The target was a flavin reductase from Cytophagales. Its binding site spanned a short helix, several beta strands and nearby loops, and the starting binder was a 76-residue miniprotein.

Target sequence: MPKRLLKYKNYDVHSITTITSDGQKNANIATWVMQTAMGGTHLVVALYKTDYTIELVRESGILNVNLLATDQTSLIRKLGQQSGRPIQGGPIQGGPGLEGKRKQTDKFRTLPYALDERGCPYLTEAIGYAQCQVLHTTDSGDHELFVCAVLKQVVLNPDKAVMTNDFIKEKKLVRG

Starting binder: QDSDYRIRVFRFRFPNRRARERVLRFAKRFAGRSRRRSYFPSRSKDRGFFVIQYANGNILVLRITKTRFTIILARR

Computed backbone of the complex, before any changes:
């Protein structure tokens, strides 16, 4: 039986990295990124309305679009299957044996990254990143569309190959 | 590394609440004089950002918290 039409499309895989004014940062996995202007490059980034990343971008107005390389497939599980949302308060209910589950706020502990001049993270092992400034947003049902000016495009690892949806399927990786 | 913009970032702390209010009034007045899109999500009166796009393609951003502000100038 043939797949539904949009399952035939091959998408580049990105990580959206962002930071708030008080230093809360996150990284996700995203494929819904499209160039929408020339002569002043714009990207549209669709962010899921219940994802933690959208909350941070709505506040900060900045993000980096990291174009992922084929040697970064471990990020699919790490960034797509774990919440970056802070866990409220101190220990989970009193008592011995509690392990502090759901404390996944530091996705960056084992993730090679640096900060741009705005303090926004970028992934140093990616092919590169597009430094983005949100100009405005538009509702799109379960996603919000972030129309961004690309302030600069930085190539970090030009000899790496672009990670795509088809590459991930070939490696039989599961997106969380 | 090629850049579409030359970017300058300035970071300041507000010495007090009155200084923050003056900066916010200035930003709103400056944005109101622009024929370009201004965007400021009002998630909290204590934080947010303002973006102004100019006809020549330049972008001014003011990012504000309760105690700090950052000015980003992106010039083509």
């Amino acid at each position: 039986m043939p797949k539904r039409l949009l399952k035939y499309k091959n998408y580049d895989v990105h990580s959206i990295t962002t930071i708030t004014s008080d230093g809360q940062k996150n990284a996700n996995i995203a494929t819904w990124v499209m160039q929408t202007a020339m002569g002043g490059t714009h990207l549209v980034v669709a962010l899921y309305k219940t994802d933690y990343t959208i909350e941070l971008v709505r506040e900060s107005g900045i993000l980096n679009v990291n174009l992922l390389a084929t040697d970064q497939t471990s990020l699919i599980r790490k960034l797509g299957q774990q919440s970056g949302r802070p866990i409220q308060g101190g220990p989970i209910q009193g008592g011995p044996g509690l392990e502090g589950k759901r404390k996944q706020t530091d996705k960056f502990r084992t993730l090679p990254y640096a900060l741009d001049e705005r303090g926004c993270p970028y992934l140093t092992e990616a092919i590169g990143y597009a430094q983005c400034q949100v100009l405005h947003t538009t509702d799109s049902g379960d996603h919000e569309l972030f129309v961004c000016a690309v302030l600069k495009q930085v190539v970090l690892n030009p000899d790496k190959a672009v990670m795509t949806n088809d590459f991930i399927k070939e490696k039989k990786l599961v997106r969380g | 590394q090629d850049s579409d913009y030359r970017i300058r970032v300035f970071r300041f702390r507000f010495p007090n609440r009155r200084a923050r209010e003056r900066v916010l009034r200035f930003a709103k007045r400056f944005a109101g004089r622009s024929r370009r899109r201004s965007y400021f999500p009002s998630r909290s009166k204590d934080r947010g950002f303002f973006v102004i796009q100019y006809a020549n393609g330049n972008i001014l951003v003011l990012r504000i918290t309760k105690t700090r502000f950052t000015i980003i100038l992106a010039r083509r």

The site included the target's helical residues V57 to S60, strand segments Q133 to T137 and A149 to Q153, and loop residues D22, E117 and R118. Every structure and outcome here came from computation, with nothing measured in the lab. Each variant mutated the best binder so far, called the parent, and was compared with it.

## Variant 1: V51G/I64L

V51G/I64L was predicted to bind worse. Binder V51 had only grazed target Q133 to L135, and I64 had no consistent contact, yet the variant could not be placed reliably. Glycine favors strands poorly, so the fold may have suffered.

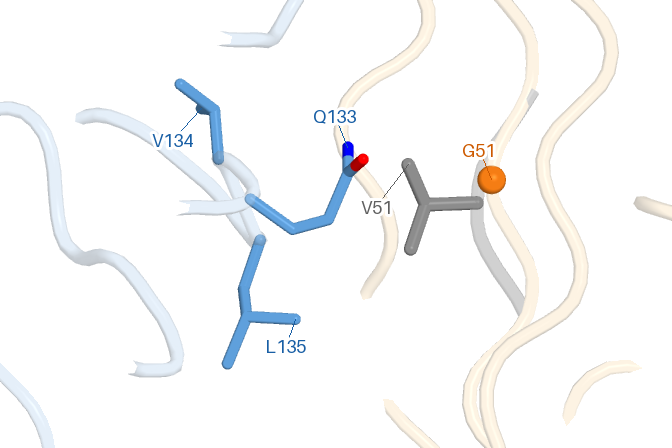
V51G near target Q133, V134 and L135, with old side chains gray, new ones orange and target residues blue. These views use one predicted model apiece and draw its polar contacts as dashes; only those that persist from model to model count as bonds in the text.

## Variant 2: F49R/R63F

Predicted binding was reduced by F49R/R63F, and the binding mode became uncertain. Binder F49 had rested on target E59, S60, G61 and V134, while R63 made only glancing contacts. Charged arginine was probably a poor substitute for that flat ring.

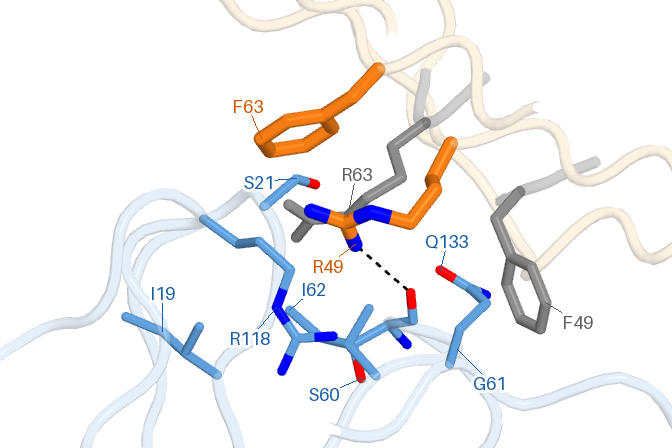
F49R/R63F near target S60, G61 and I62.

## Variant 3: R47H/F49R/R76G

The predicted effect of R47H/F49R/R76G was strongly negative, with no dependable pose. Besides the F49 ring, the binder lost R47, which had formed salt bridges with target D22 and E59. Histidine is shorter and mostly neutral, so it was unlikely to replace them. Binder R76 had been peripheral.

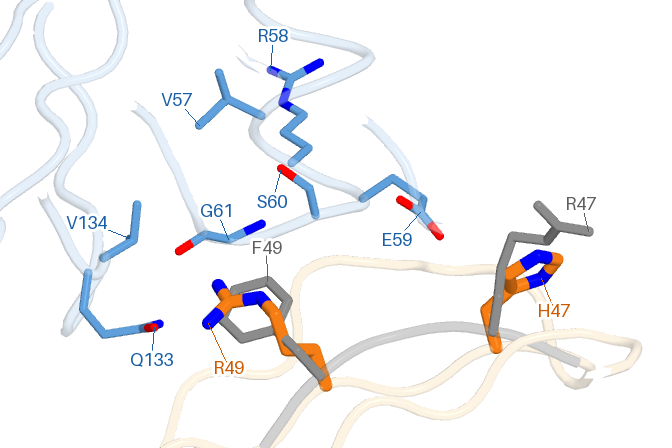
F49R and R47H near target R58, E59 and V134.

## Variant 4: I59A/I72E/R76I

I59A/I72E/R76I was predicted to bind far worse, and its placement was unclear. Binder I72 had leaned on target R118, whereas I59 and R76 only brushed the surface. Removing two strand isoleucines may have cost nonpolar packing, even though glutamate could in principle pair with arginine.

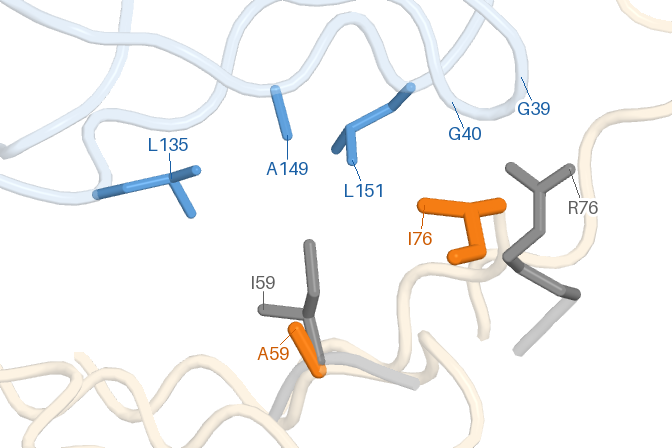
R76I and I59A, overlaid on the parent's pose, near target G39, G40 and L135.

## Variant 5: F49N/V61N/R76K

With F49N/V61N/R76K, predicted binding was essentially unchanged, and the parent stayed. Binder N49 traded ring packing for hydrogen bonds to the backbone of target E59 and S60. Binder N61 loosened its contact with target Q133, and K76 remained marginal. New packing elsewhere may have helped offset the losses.

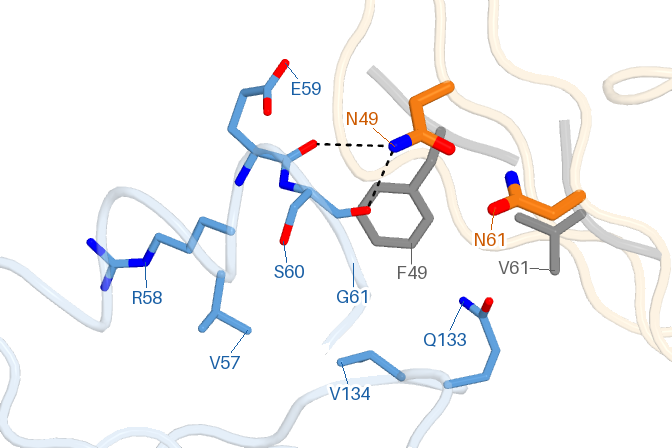
F49N/V61N near target E59, S60 and Q133.

## Variant 6: V9Q/V51W/I59Y

V9Q/V51W/I59Y was predicted to be harmful, and no convincing pose emerged. Binder V9 had packed against target E117, while V51 and I59 lightly touched target L135. Two large rings there may have crowded the interface.

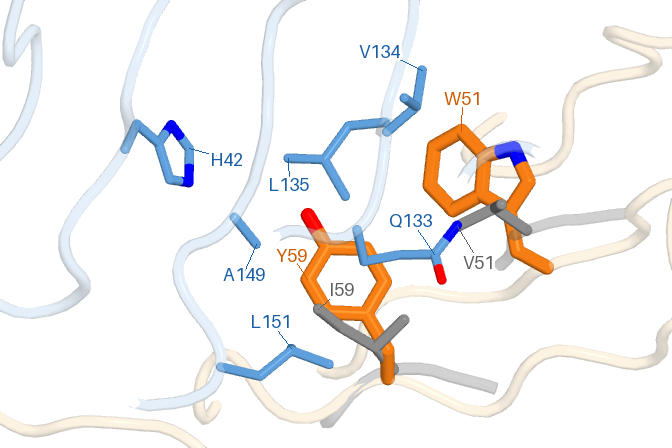
I59Y and V51W, overlaid on the parent's pose, near target L135 and L151.

## Variant 7: S38T/A74L

S38T/A74L improved predicted binding and became the parent. Binder T38 reached target H136, where serine had made no lasting contact, and L74 packed on target L151, which alanine had scarcely reached. Either addition of nonpolar surface could have helped. Meanwhile, binder Y5 moved from target V150 and L151 to G40, H42 and A149.

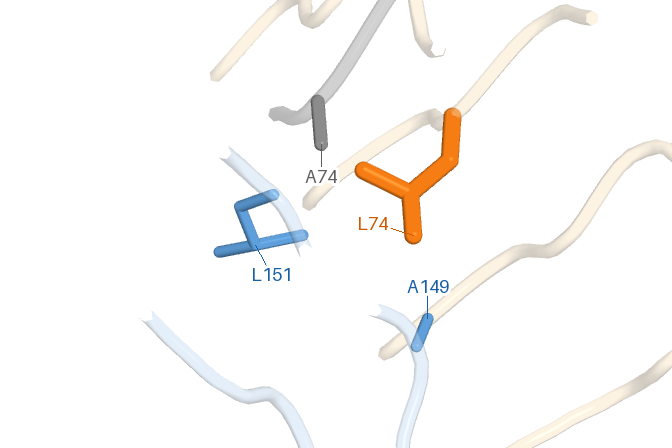
A74L near target A149 and L151.

## Variant 8: F40M/V51I/L74F

Predicted binding fell sharply with F40M/V51I/L74F, leaving no trustworthy pose. Binder F40 had spanned target V134 to T137, with V51 on target L135 and L74 on target L151. All three stayed hydrophobic, suggesting that shape mattered as well.

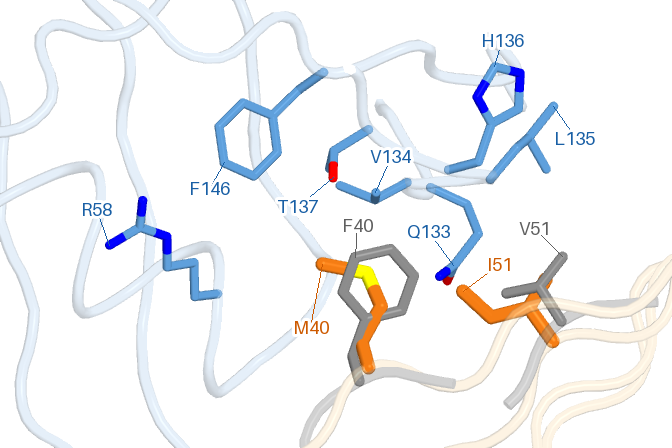
F40M/V51I near target V134, L135, H136 and T137.

## Variant 9: S3T/I7V/L74W

S3T/I7V/L74W was predicted to be harmless but did not displace the parent. Binder T3 just skimmed target L151, and the shorter V7 lost its hold on that residue. Binder W74 kept L151 contact and added target R118, so this position could accommodate a large ring.

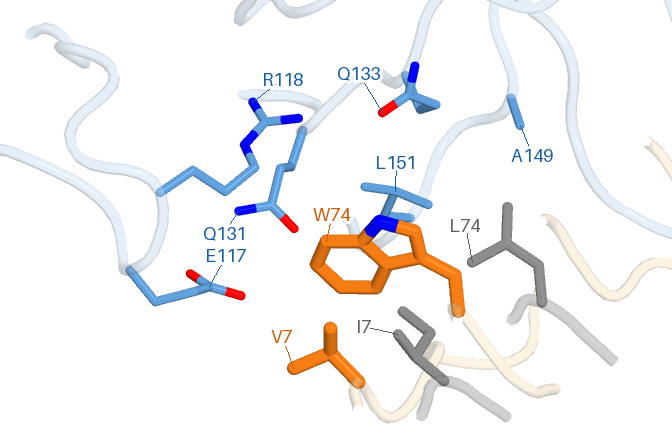
L74W/I7V near target R118 and L151.

## Variant 10: S3K/S42R

The predicted effect of S3K/S42R was negative, and the binder shifted. Binder K3 gained little contact. Binder S42 had sat against target E59, but R42 only grazed target R58, whose like charge may have discouraged a closer approach.

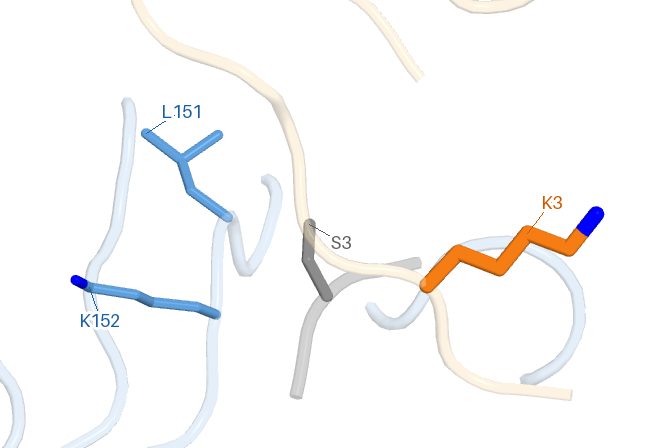
S3K near target L151 and K152.

## Variant 11: Y5I/R36Y/L74I

Y5I/R36Y/L74I was predicted to bind much worse and had no reliable pose. Binder Y5 had packed on target G40 and A149 and hydrogen-bonded to H42, a bond isoleucine's side chain cannot make. Binder R36 and L74 had contacted target H136 and L151, respectively, so the cause remained ambiguous.

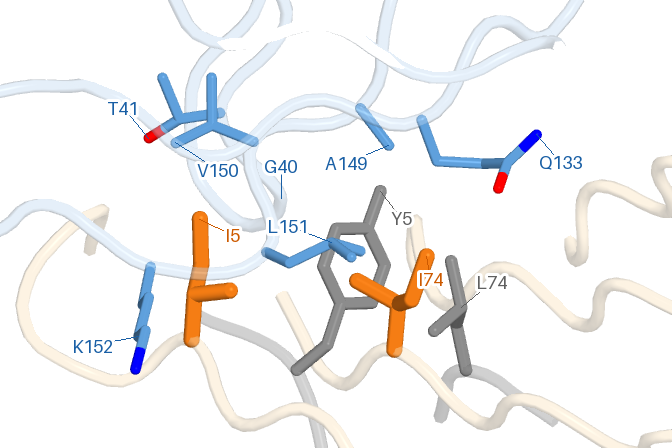
Y5I/L74I, overlaid on the parent's pose, near target G40, A149 and L151.

## Variant 12: Y5H/R47S/V61H

Y5H/R47S/V61H reduced predicted binding. Binder H5 moved to target L151, and H61 added hydrogen bonds to target Q133 and the S60 backbone. However, binder S47 lost the salt bridge to target D22, and F40 left target L135 and H136. Those losses may have outweighed the gains.

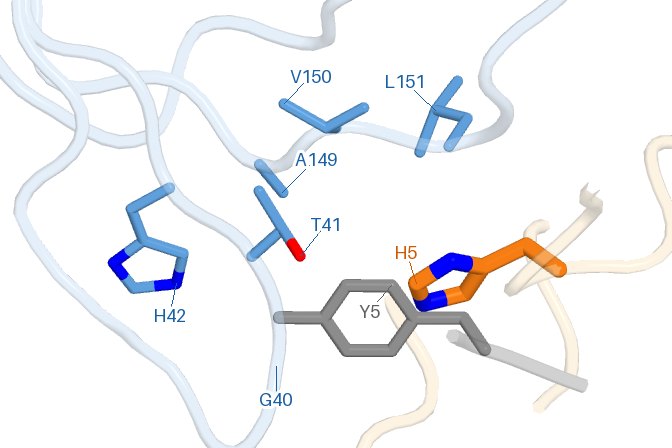
Y5H near target G40, H42 and L151.

## Variant 13: Q53Y/I59M

Q53Y/I59M was predicted to be harmful. Both binder positions had packed on target L135. M59 still did, but Y53 hardly reached it, so a bigger side chain did not bring more contact.

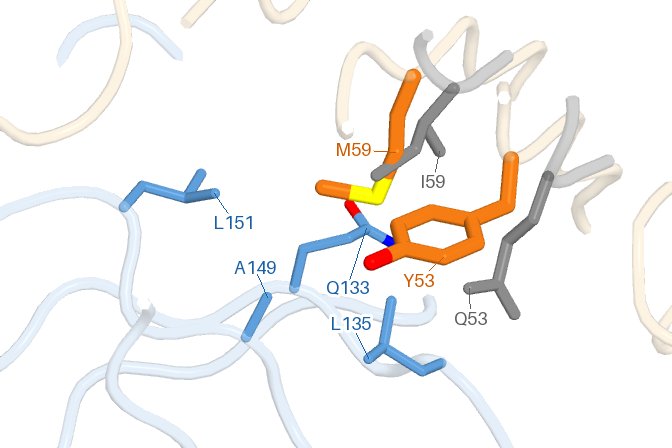
I59M/Q53Y near target L135, with the parent overlaid on the variant's pose.

## Variant 14: R6K/F49N/R63Q

For R6K/F49N/R63Q, predicted binding was reduced. Binder positions 6 and 63 made little or no contact before or after. Binder N49 replaced packing on target S60, G61 and V134 with a hydrogen bond to the S60 backbone, probably an insufficient exchange in this setting.

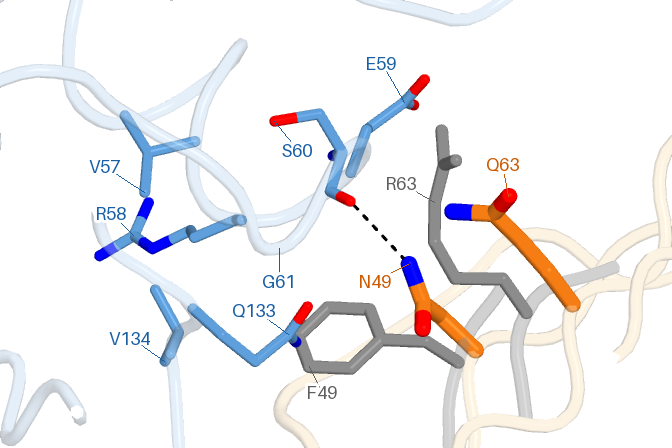
F49N/R63Q near target S60, G61 and V134.

## Variant 15: P41K/V61N/R63V

P41K/V61N/R63V was predicted to bind better and became the parent, in a shifted pose. Unlike proline, binder K41 reached the target, forming a salt bridge with E144 despite lying against positive R58. Binder N61 kept valine's packing on target Q133 and added hydrogen bonds to it and the S60 backbone. Binder V63 settled against target S60, which arginine had only brushed. Asparagine had not made these bonds in variant 5, so they seemed to depend on context.

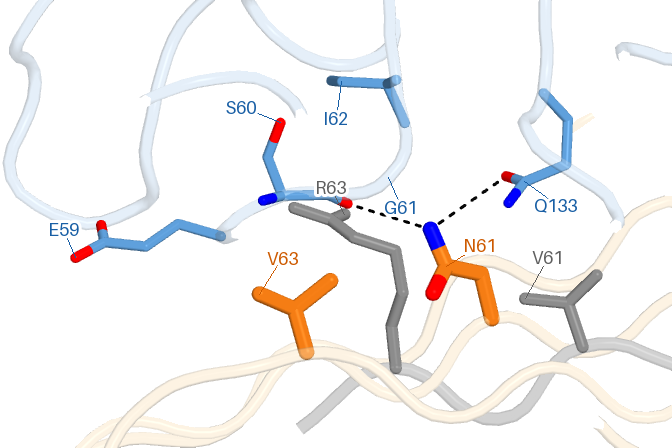
V61N/R63V near target S60, G61 and Q133.

## Variant 16: V9I/R43W/L74I

The predicted effect of V9I/R43W/L74I was positive, making it the new parent. Binder I9 retained target R118, and I74 retained target Q133 and L151. Binder W43 had no stable contact, giving up arginine's packing on the target helix and its salt bridge to E55. These contacts did not explain the gain, though added packing by binder F40 on target L135 and H136, and by I72 on target I62, may have contributed.

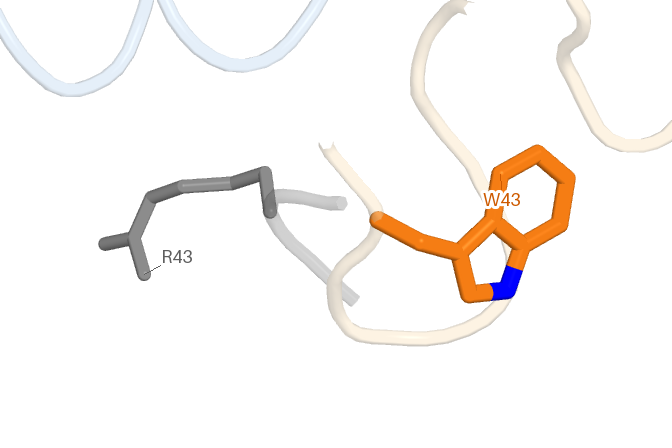
R43W, with the parent overlaid on the variant's pose and no target residue close enough to draw.

## Variant 17: S42P/F49N

S42P/F49N greatly reduced predicted binding. Binder S42 had hydrogen-bonded to the backbone of target R58, which proline, lacking a donor, could not do. Binder N49 kept only traces of the ring's broad contact, and F40 came away from target L135 to T137.

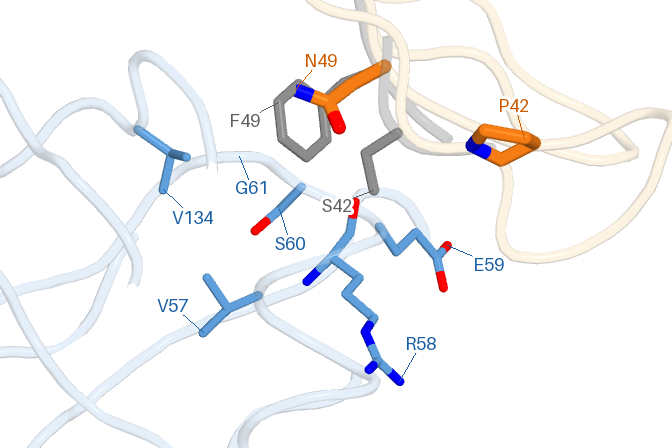
F49N/S42P near target R58, E59 and G61.

## Variant 18: F40L/F49Y/N61D

F40L/F49Y/N61D was predicted to be very harmful, with no credible pose. Binder F40 had covered target L135 to T137, and F49 target R58 to G61 and V134. Leucine removed one ring, and tyrosine added a hydroxyl to the other. Aspartate lacks the donor group that binder N61 probably offered the target S60 backbone. Any of these could have been responsible.

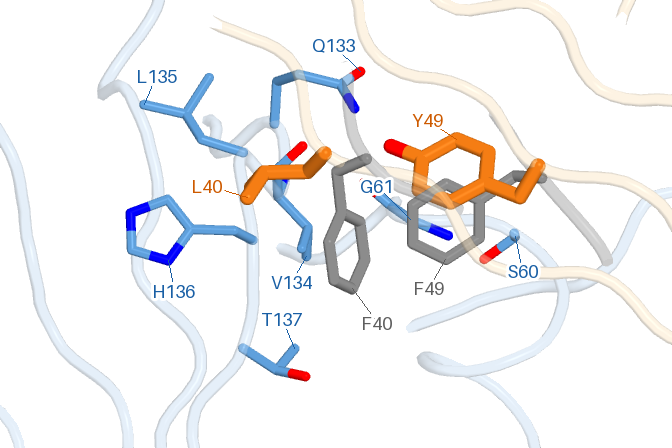
F49Y/F40L, overlaid on the parent's pose, near target G61, V134 and H136.

## The final design

Variant 16 was the best overall, carrying V9I/S38T/P41K/R43W/V61N/R63V/A74I. It was predicted to bind far better than the start, with a confidently modelled interface.

Final binder: QDSDYRIRIFRFRFPNRRARERVLRFAKRFAGRSRRRTYFKSWSKDRGFFVIQYANGNILNLVITKTRFTIILIRR

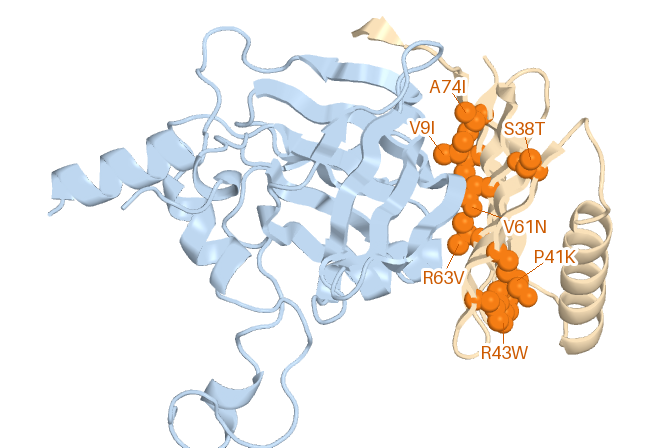
The final complex, with the target pale blue, the binder pale orange and mutated side chains as orange spheres.

## What the target wanted

Because mutations came in groups, single-position preferences remained inferences. The predictions favored phenylalanine at binder position 40, over target L135 to T137, and at 49, over target R58 to G61 and V134. Around these rings, they favored specific polar partners: binder R47 for target D22 and E59, S42 for the target R58 backbone, and N61 for target S60 and Q133.

Aliphatic side chains suited the remaining patches, with binder I7 and I74 on target L151, I9 on R118, I59 on L135, V63 on S60 and I72 on I62. Binder Q53 also packed on target L135, while binder residues 2 to 5 hydrogen-bonded to the target backbone at L151 and Q153.

The predictions disfavored variants that replaced binder F40, V51 or I59, removed the charge at 47, or put arginine or proline at 42. Replacing binder F49 was tolerated only once, with asparagine, and never accompanied a predicted gain.